# Side-chain replacements in a minibinder against a Thalassobaculum protein

The starting design was a helical minibinder of 67 residues, directed at a zinc- or iron-chelating domain-containing protein from Thalassobaculum. All structures and binding effects described here were computed, not measured.

Target sequence: MGRGAEDGGWPTDCAQCFGLCCVALAHQPAAGFPAVKASDTVCCHLNDDFRCSVFERLEAEGFPICRAYDCYGAGPVVSDRLRAEWGPWTPPMVAGAAGHLLGFRELARLRMLIVALRREGSPEAVELAARLDPVADAFRRTGRVEIDAETAQFMRWHEPLISAILAPLKEQTKPREGP

Starting design: MSLDDLWIELARRAIERIEEKLGGDVDEDDVDILEYLPDFLSPFRDDKNEEKQEVYDRYRNLYNKLR

Modelled complex:
């Protein structure tokens, strides 16, 4: 909710998603997940309806990282691409789509960075977010996150800013019970 | 270039910047960055990519020196 209802055209509409965060993401016990999970491995709690069977009890079941996770619209976007290629499909077939799952991880990270930069709000952060918006938009056409040389150099120059906003983002992954 | 490759490079730069401060002015922001790097590097640890493994190992060595 803190990003506005539109989220810049990037709604996290999980009803339109194949549960990609339950497949694509790697997890470890020390990081809010009860077991080691390799990337591209279907979580045992991902149902045939692409919803998490323990969603209402995530924190109590040992999944606080999942309770806090937001893909900032990456899931629905990648799911639309999978749907166009494979149809309305079950999680085992989605797990076989390694290129799309890599795309999900990259797009979600990019979207997270854009949102965090805008929340930080300094002129440098806003400028970097504005440079990254078209990269995220281009994913809709290409299925890839590609950073051109100029943007990459700008990110390198601002590495201390990027590193510093990571701490606030981790604080946002703490469980929140309210809207 | 891919975001994965760039992310590895940015993590390496953050590590190097903090390493240059050893024996000097490591501050609270530097310690905070190191405490959160494991969350960003955790996929690298399980990845067979040698560059990702190198970044993870370098982070771990730096963290141990500061602890």
């Amino acid at each position: 909710m803190g990003r506005g209802a539109e989220d810049g055209g990037w709604p996290t509409d999980c009803a339109q998603c194949f549960g990609l965060c339950c497949v694509a993401l790697a997890h470890q016990p020390a990081a809010g997940f009860p077991a080691v999970k390799a990337s591209d491995t279907v979580c045992c709690h991902l149902n045939d309806d692409f919803r998490c069977s323990v969603f209402e009890r995530l924190e109590a079941e040992g999944f606080p990282i999942c309770r806090a996770y937001d893909c900032y619209g990456a899931g629905p976007v990648v799911s639309d691409r999978l749907r166009a290629e494979w149809g309305p499909w079950t999680p085992p077939m989605v797990a076989g789509a390694a290129g799309h799952l890599l795309g999900f991880r990259e797009l979600a990270r990019l979207r997270m960075l854009i949102v965090a930069l805008r929340r930080e709000g300094s002129p440098e952060a806003v400028e970097l977010a504005a440079r990254l918006d078209p990269v995220a938009d281009a994913f809709r056409r290409t299925g890839r996150v590609e950073i051109d040389a100029e943007t990459a150099q700008f990110m390198r120059w601002h590495e201390p800013l990027i590193s510093a906003i990571l701490a606030p983002l981790k604080e946002q992954t703490k469980p929140r019970e309210g809207p | 270039m891919s975001l994965d490759d760039l992310w590895i490079e940015l993590a390496r730069r953050a590590i190097e910047r903090i390493e240059e401060k050893l024996g000097g002015d490591v501050d609270e922001d530097d310690v905070d960055i190191l405490e959160y790097l494991p969350d960003f590097l955790s996929p690298f640890r399980d990845d067979k990519n040698e560059e990702k493994q190198e970044v993870y190992d370098r982070y771990r060595n730096l963290y141990n020196k500061l602890r």

Binder helix 1 laid L3, L6, W7 and L10 against a largely nonpolar target surface that included L110, L113, I147, M155 and L166. Binder D4, E9 and R17 formed salt bridges with target R109, R156 and E159, respectively, while helix 2 lay along the target from S163 to K170. Each mutant was made from, and compared with, the best design so far, called the parent. All replacements were in the binder.

## 1. L3A and L6Y

In helix 1, L3 had packed against target E106, R109, L110 and V145, and L6 against target I147, A152 and M155. Together, L3A and L6Y greatly weakened predicted binding, and the parent was kept. No reliable bound pose emerged. Alanine may have left a cavity, or tyrosine may have been too bulky.

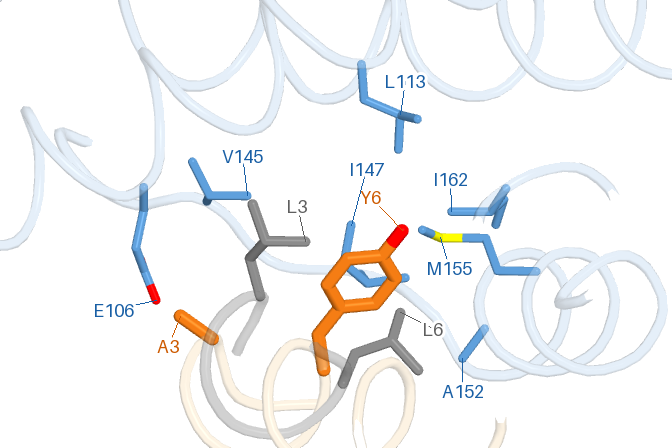
L3A and L6Y laid onto the parent's pose near target E106, V145, I147 and M155, with old side chains gray, new ones orange and target residues blue. Throughout, dashed lines are the polar contacts of just the one model drawn; some don't hold up in repeat predictions, and the text doesn't count them.

## 2. D4S and L37W

D4 in helix 1 had formed a salt bridge with target R109 and a backbone hydrogen bond with target E106, whose like charge lay close by. L37 in helix 2 had no persistent target contact. Modelled in complex, the mutant appeared to be a stronger binder and became the parent.

S4 gave up the salt bridge but added a hydrogen bond to E106, and W37 hydrogen-bonded to target S163. Binder W7, F40 and F44 also gained packing. The long tryptophan side chain plausibly extended the interface, although its effect was not separated from that of serine.

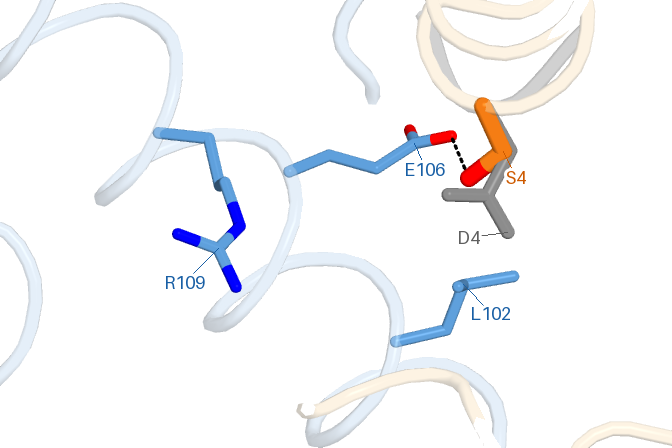
D4S beside target L102, E106 and R109.

## 3. S4D, P43Q and R45E

S4 had hydrogen-bonded to target E106, P43 in helix 2 had packed on target R109, and the loop residue R45 had rested on target Q28. In this binder, the three replacements boosted predicted binding by a large margin, and all were carried forward.

The restored D4 regained its salt bridge with R109. However, Q43 only grazed R109, E45 only grazed target A26, and binder W7, F40 and F44 each lost a contact. These changes did not readily explain so large a gain.

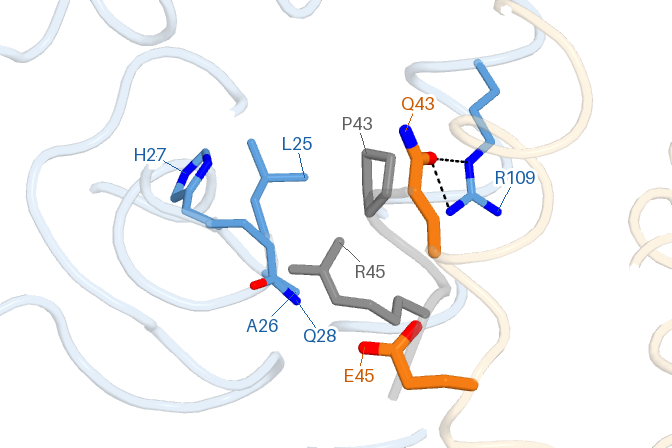
R45E and P43Q with target A26, Q28 and R109.

## 4. D32M and E35D

D32 and E35 in helix 2 had each packed against target K170 and formed a salt bridge with it. Predicted engagement of the target waned in the mutant, which was set aside.

M32 packed on target A167 and P168, and D35 made a backbone hydrogen bond with K170. Binder D39 gained a salt bridge to that lysine, but perhaps did not make up for the original pair.

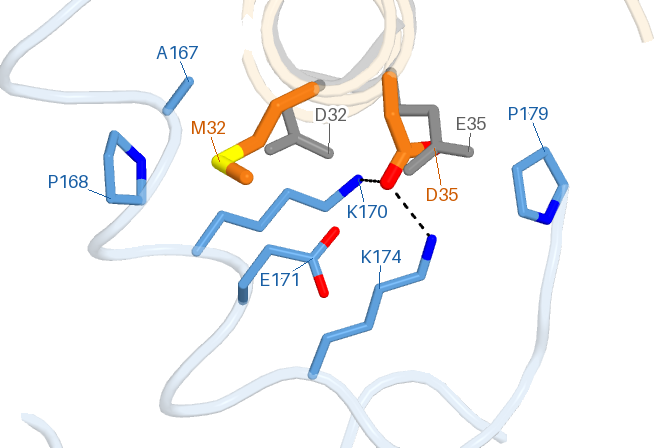
D32M and E35D near target A167, P168 and K170.

## 5. E35D and N49D

E35 had been paired with target K170, whereas the loop residue N49 had no lasting contact with the target. The mutant seemed, in the prediction, to bind far less strongly than the parent, which was retained.

The shorter D35 scarcely reached K170, and D49 still had no steady partner. Binder F44 left target R109, while D4 and W7 gained packing. The lost salt bridge may have mattered in this parent, but an indirect effect of N49D could not be excluded.

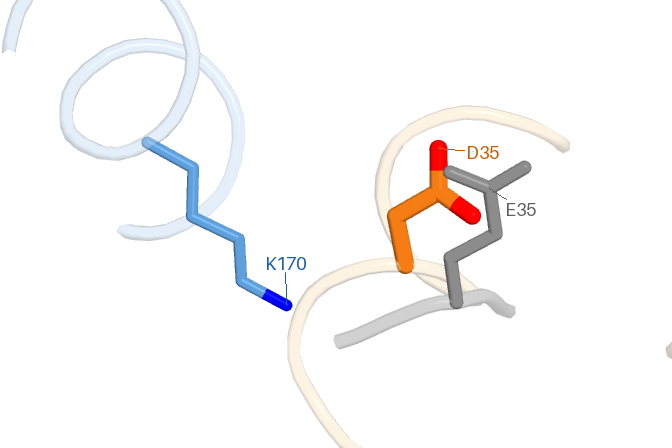
E35D beside target K170, with the parent laid onto the mutant's pose.

## 6. L10K and F44K

L10 in helix 1 had packed against target M155, E159 and I162, and F44 in helix 2 against target R109. The computed verdict was much weaker binding, so the parent stood.

The mutant could not be placed on the target with confidence. Burying a charge at position 10 was probably costly, and a lysine at 44 could have been repelled by R109.

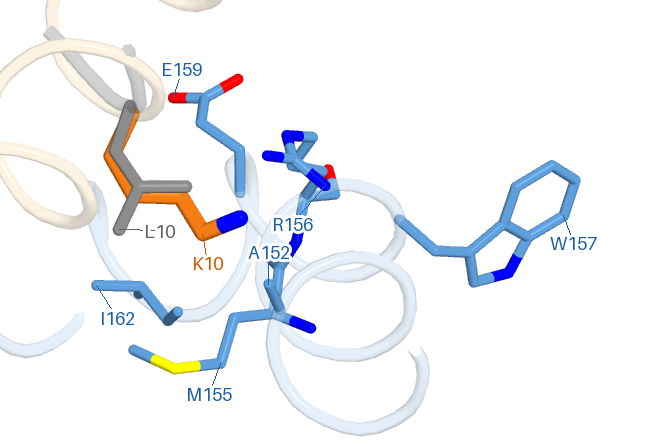
L10K laid onto the parent's pose among target M155, R156, E159 and I162.

## 7. R13L, R17Y and E45D

In helix 1, R13 had packed on target R156 and E159 and hydrogen-bonded to the R156 backbone. R17 had formed a salt bridge with E159 and packed on target P160, while E45 had brushed target A26. The three replacements weakened predicted binding and were not adopted.

L13 kept the packing without the hydrogen bond, and Y17 made no stable contact. D45 packed on and hydrogen-bonded to target S39. Removing both positive charges near E159 likely outweighed that addition.

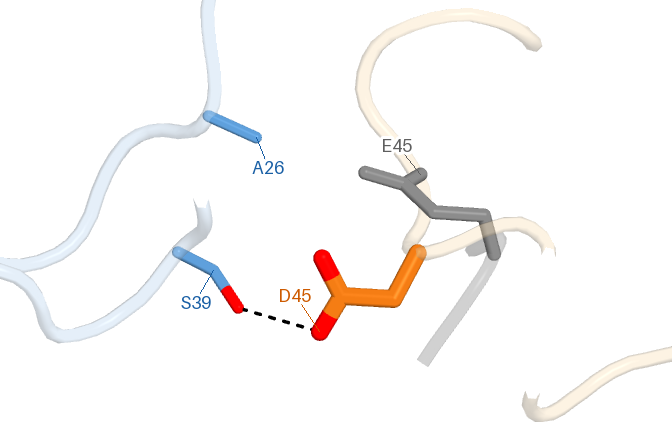
E45D with target A26 and S39.

## 8. L6K and E9D

L6 had packed against target I147, A152, M155 and R156, and E9, one helical turn along, against R156. The modelled mutant was seemingly a weaker binder, and the parent was kept.

D9 formed a salt bridge with R156, but K6 retained only I147 and A152. A charged lysine was probably a poor match for this mostly nonpolar patch.

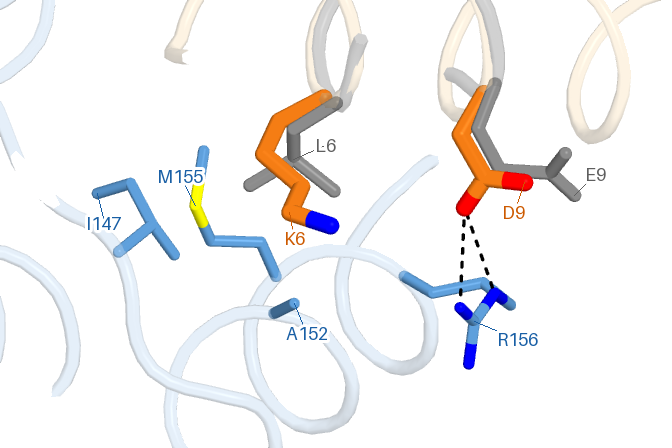
L6K and E9D against target I147, A152, M155 and R156.

## 9. W7E and R13G

W7 in helix 1 had covered target R109, L113 and L166, and R13 had lain against target R156 and E159. In this binder, the pair sharply reduced predicted binding and was discarded.

E7 formed a salt bridge with R109 but left both leucines, and G13 hardly touched E159. Binder L3 and E9 lost packing, although M1, Y36 and D39 gained contacts. The new charge pairs apparently could not replace the lost packing, and glycine may also have loosened the helix.

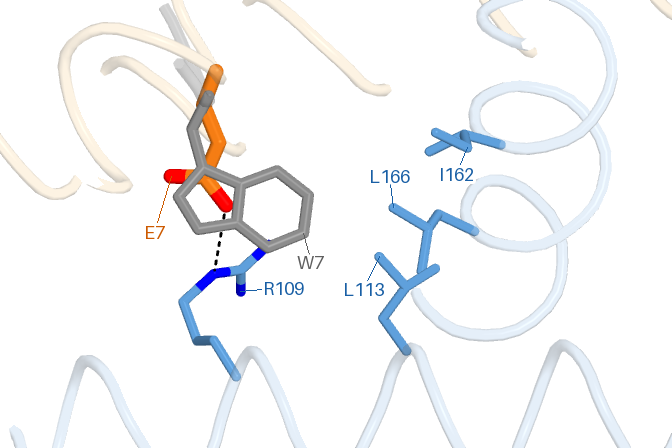
W7E with target R109, L113, I162 and L166.

## 10. D32E and P38G

D32 had formed a salt bridge with target K170, while P38, also in helix 2, had no steady target contact. Predicted engagement intensified, and the mutant became the parent.

E32 only skimmed target A167 and K170, and G38 made no lasting contact. Binder L3 gained packing on target R109, but E9, L10 and F44 each lost some. The contacts did not account for the improvement. Removing a proline may have eased strain in helix 2.

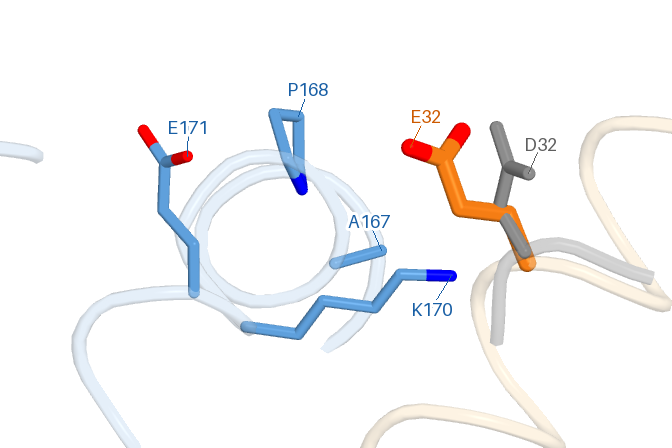
D32E near target A167, P168, K170 and E171.

## 11. D4S and E32M

D4 had paired with target R109 close to the like charge of target E106, and E32 had lightly touched target A167 and K170. The mutant was predicted to bind about as strongly as the parent, which remained in place.

S4 again traded the salt bridge for a hydrogen bond to E106, and M32 packed on target A167 and P168. The exchanges may have roughly balanced. The result also cautioned against crediting serine for the gain in mutant 2.

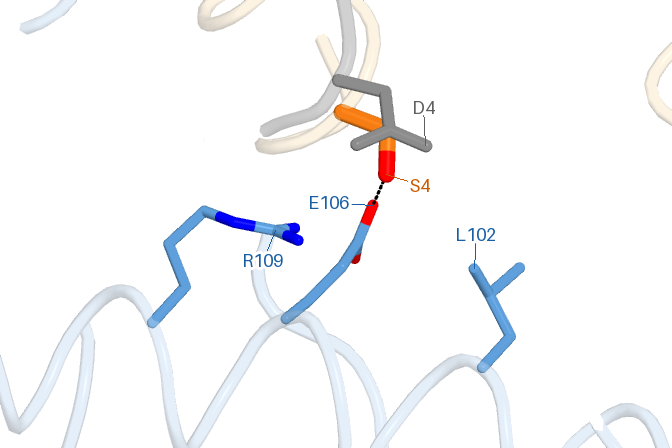
D4S with target L102, E106 and R109.

## 12. E32M and E35D

E32 had made only glancing contact with target A167 and K170, and E35 with K170. The computed assessment was essentially unchanged binding, and neither replacement was kept.

M32 packed on target A167, P168 and E171, while D35 stayed at the fringe of K170. Mutant 4 had carried the same two residues, but this parent had no salt bridges at these positions to lose, which may explain the different outcome.

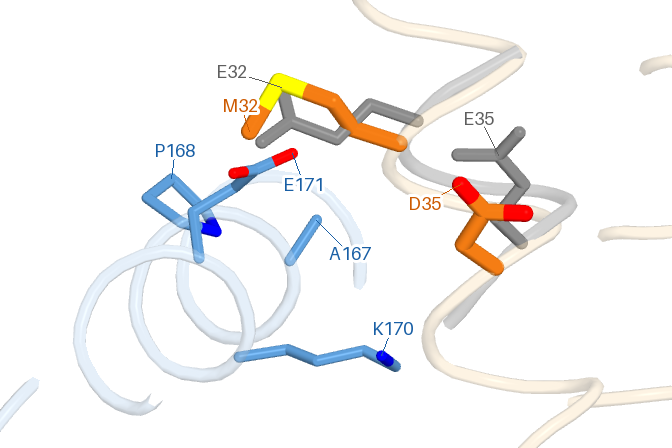
E32M and E35D beside target A167, P168, K170 and E171.

## 13. L6I and K65L

L6 had packed against target I147, A152 and M155, whereas K65 in helix 3 had no persistent target contact. L6I and K65L left predicted binding about as it was, and the parent was retained.

I6 kept all three partners, and L65 acquired none. Binder L10 gained target M155 as L3 lost I147. Isoleucine, nonpolar and the same size as leucine, seemed an adequate substitute.

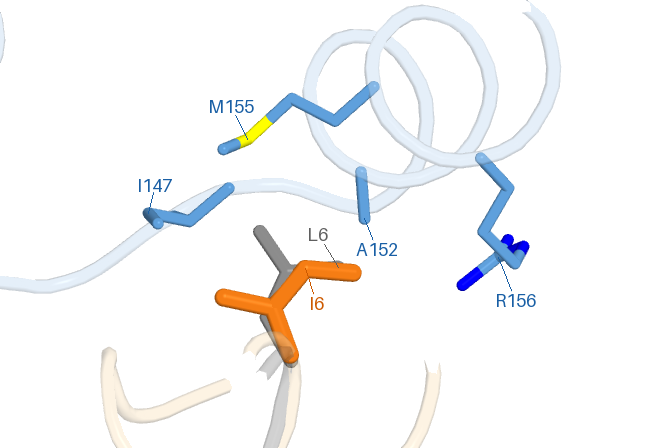
L6I among target I147, A152, M155 and R156.

## 14. L6I and E35D

L6 had occupied the patch formed by target I147, A152 and M155, and E35 had grazed target K170. As modelled, the mutant appeared no different as a binder and did not displace the parent.

I6 again preserved the packing, and D35 brushed target R176. Binder L3 and L10 each lost a contact. The result supported tolerance of isoleucine at 6 and suggested that position 35 contributed little in this parent.

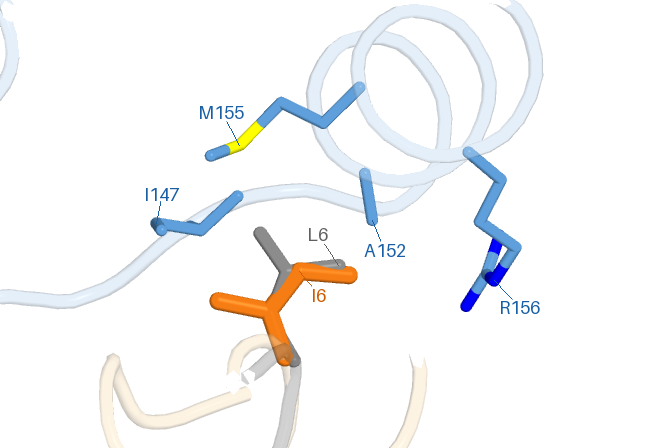
L6I against target I147, A152, M155 and R156.

## 15. R13H, I33K and Y36R

R13 had packed on target E159 and on the like-charged R156. In helix 2, I33 had packed on target S163, A164 and A167, and Y36 on target L166 and K170. In this binder, the replacements reduced predicted binding and were dropped.

H13 hydrogen-bonded to E159 but left R156, and K33 lost A167. R36 packed on L166, A167 and K170, bringing its positive charge close to the lysine. Packing also shifted along helix 1, where W7 lost L166. Charge repulsion and poorer nonpolar coverage were both plausible causes.

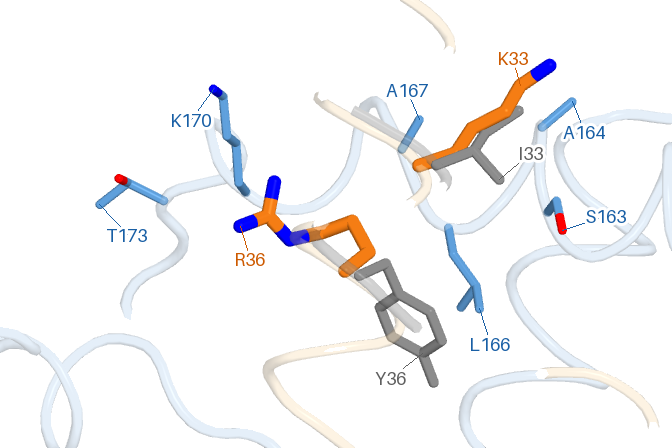
Y36R and I33K along target S163, A164, L166, A167 and K170.

## 16. L10A and F40Y

L10 had packed against target R156, E159 and I162, and F40 in helix 2 against target R109. Predicted engagement waned steeply, and the parent was kept.

A10 and Y40 made only marginal contact with E159 and R109, respectively, and binder L3 lost target I147. Taken with mutant 6, this suggested a need for a large nonpolar residue at 10, although neither mutant isolated that position.

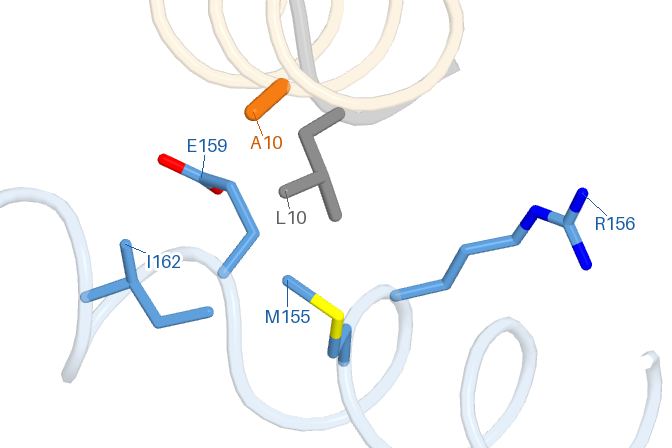
L10A with target M155, R156, E159 and I162.

## The final design and what the target favored

The best design was mutant 10, which differed from the start by D32E, L37W, P38G, P43Q and R45E. It was predicted to bind far better than the starting design, and its interface was modelled with confidence.

Final design: MSLDDLWIELARRAIERIEEKLGGDVDEDDVEILEYWGDFLSQFEDDKNEEKQEVYDRYRNLYNKLR

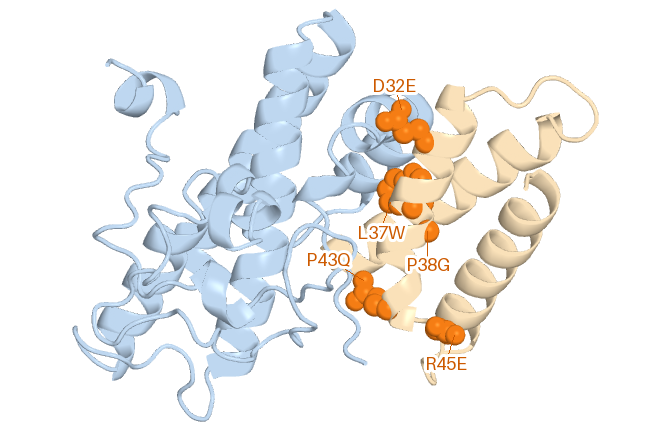
The whole final complex, with the target pale blue, the binder pale orange and side chains that differ from the start shown as orange spheres.

Because replacements were always combined, the preferences at individual positions remain inferences. The predictions favored large nonpolar side chains on binder helix 1: leucine at 3 against target L110 and V145, leucine or isoleucine at 6 against I147, A152 and M155, tryptophan at 7 over L113 and L166, and leucine at 10 against I162. Around this core, they favored keeping binder R13 and R17 near target E159. Binder D4 paired with target R109, although serine appeared tolerable there.

On helix 2, the favored design placed binder I33, Y36 and W37 along target S163 to K170, with W37 both hydrogen-bonding to S163 and packing on L166, and kept F40 on target R109. Binder positions 32 and 35 became permissive once they no longer formed salt bridges with K170.

The predictions argued against shrinking or charging the helix 1 core, even when a new salt bridge resulted, and against bringing positive side chains close to target R109 or K170.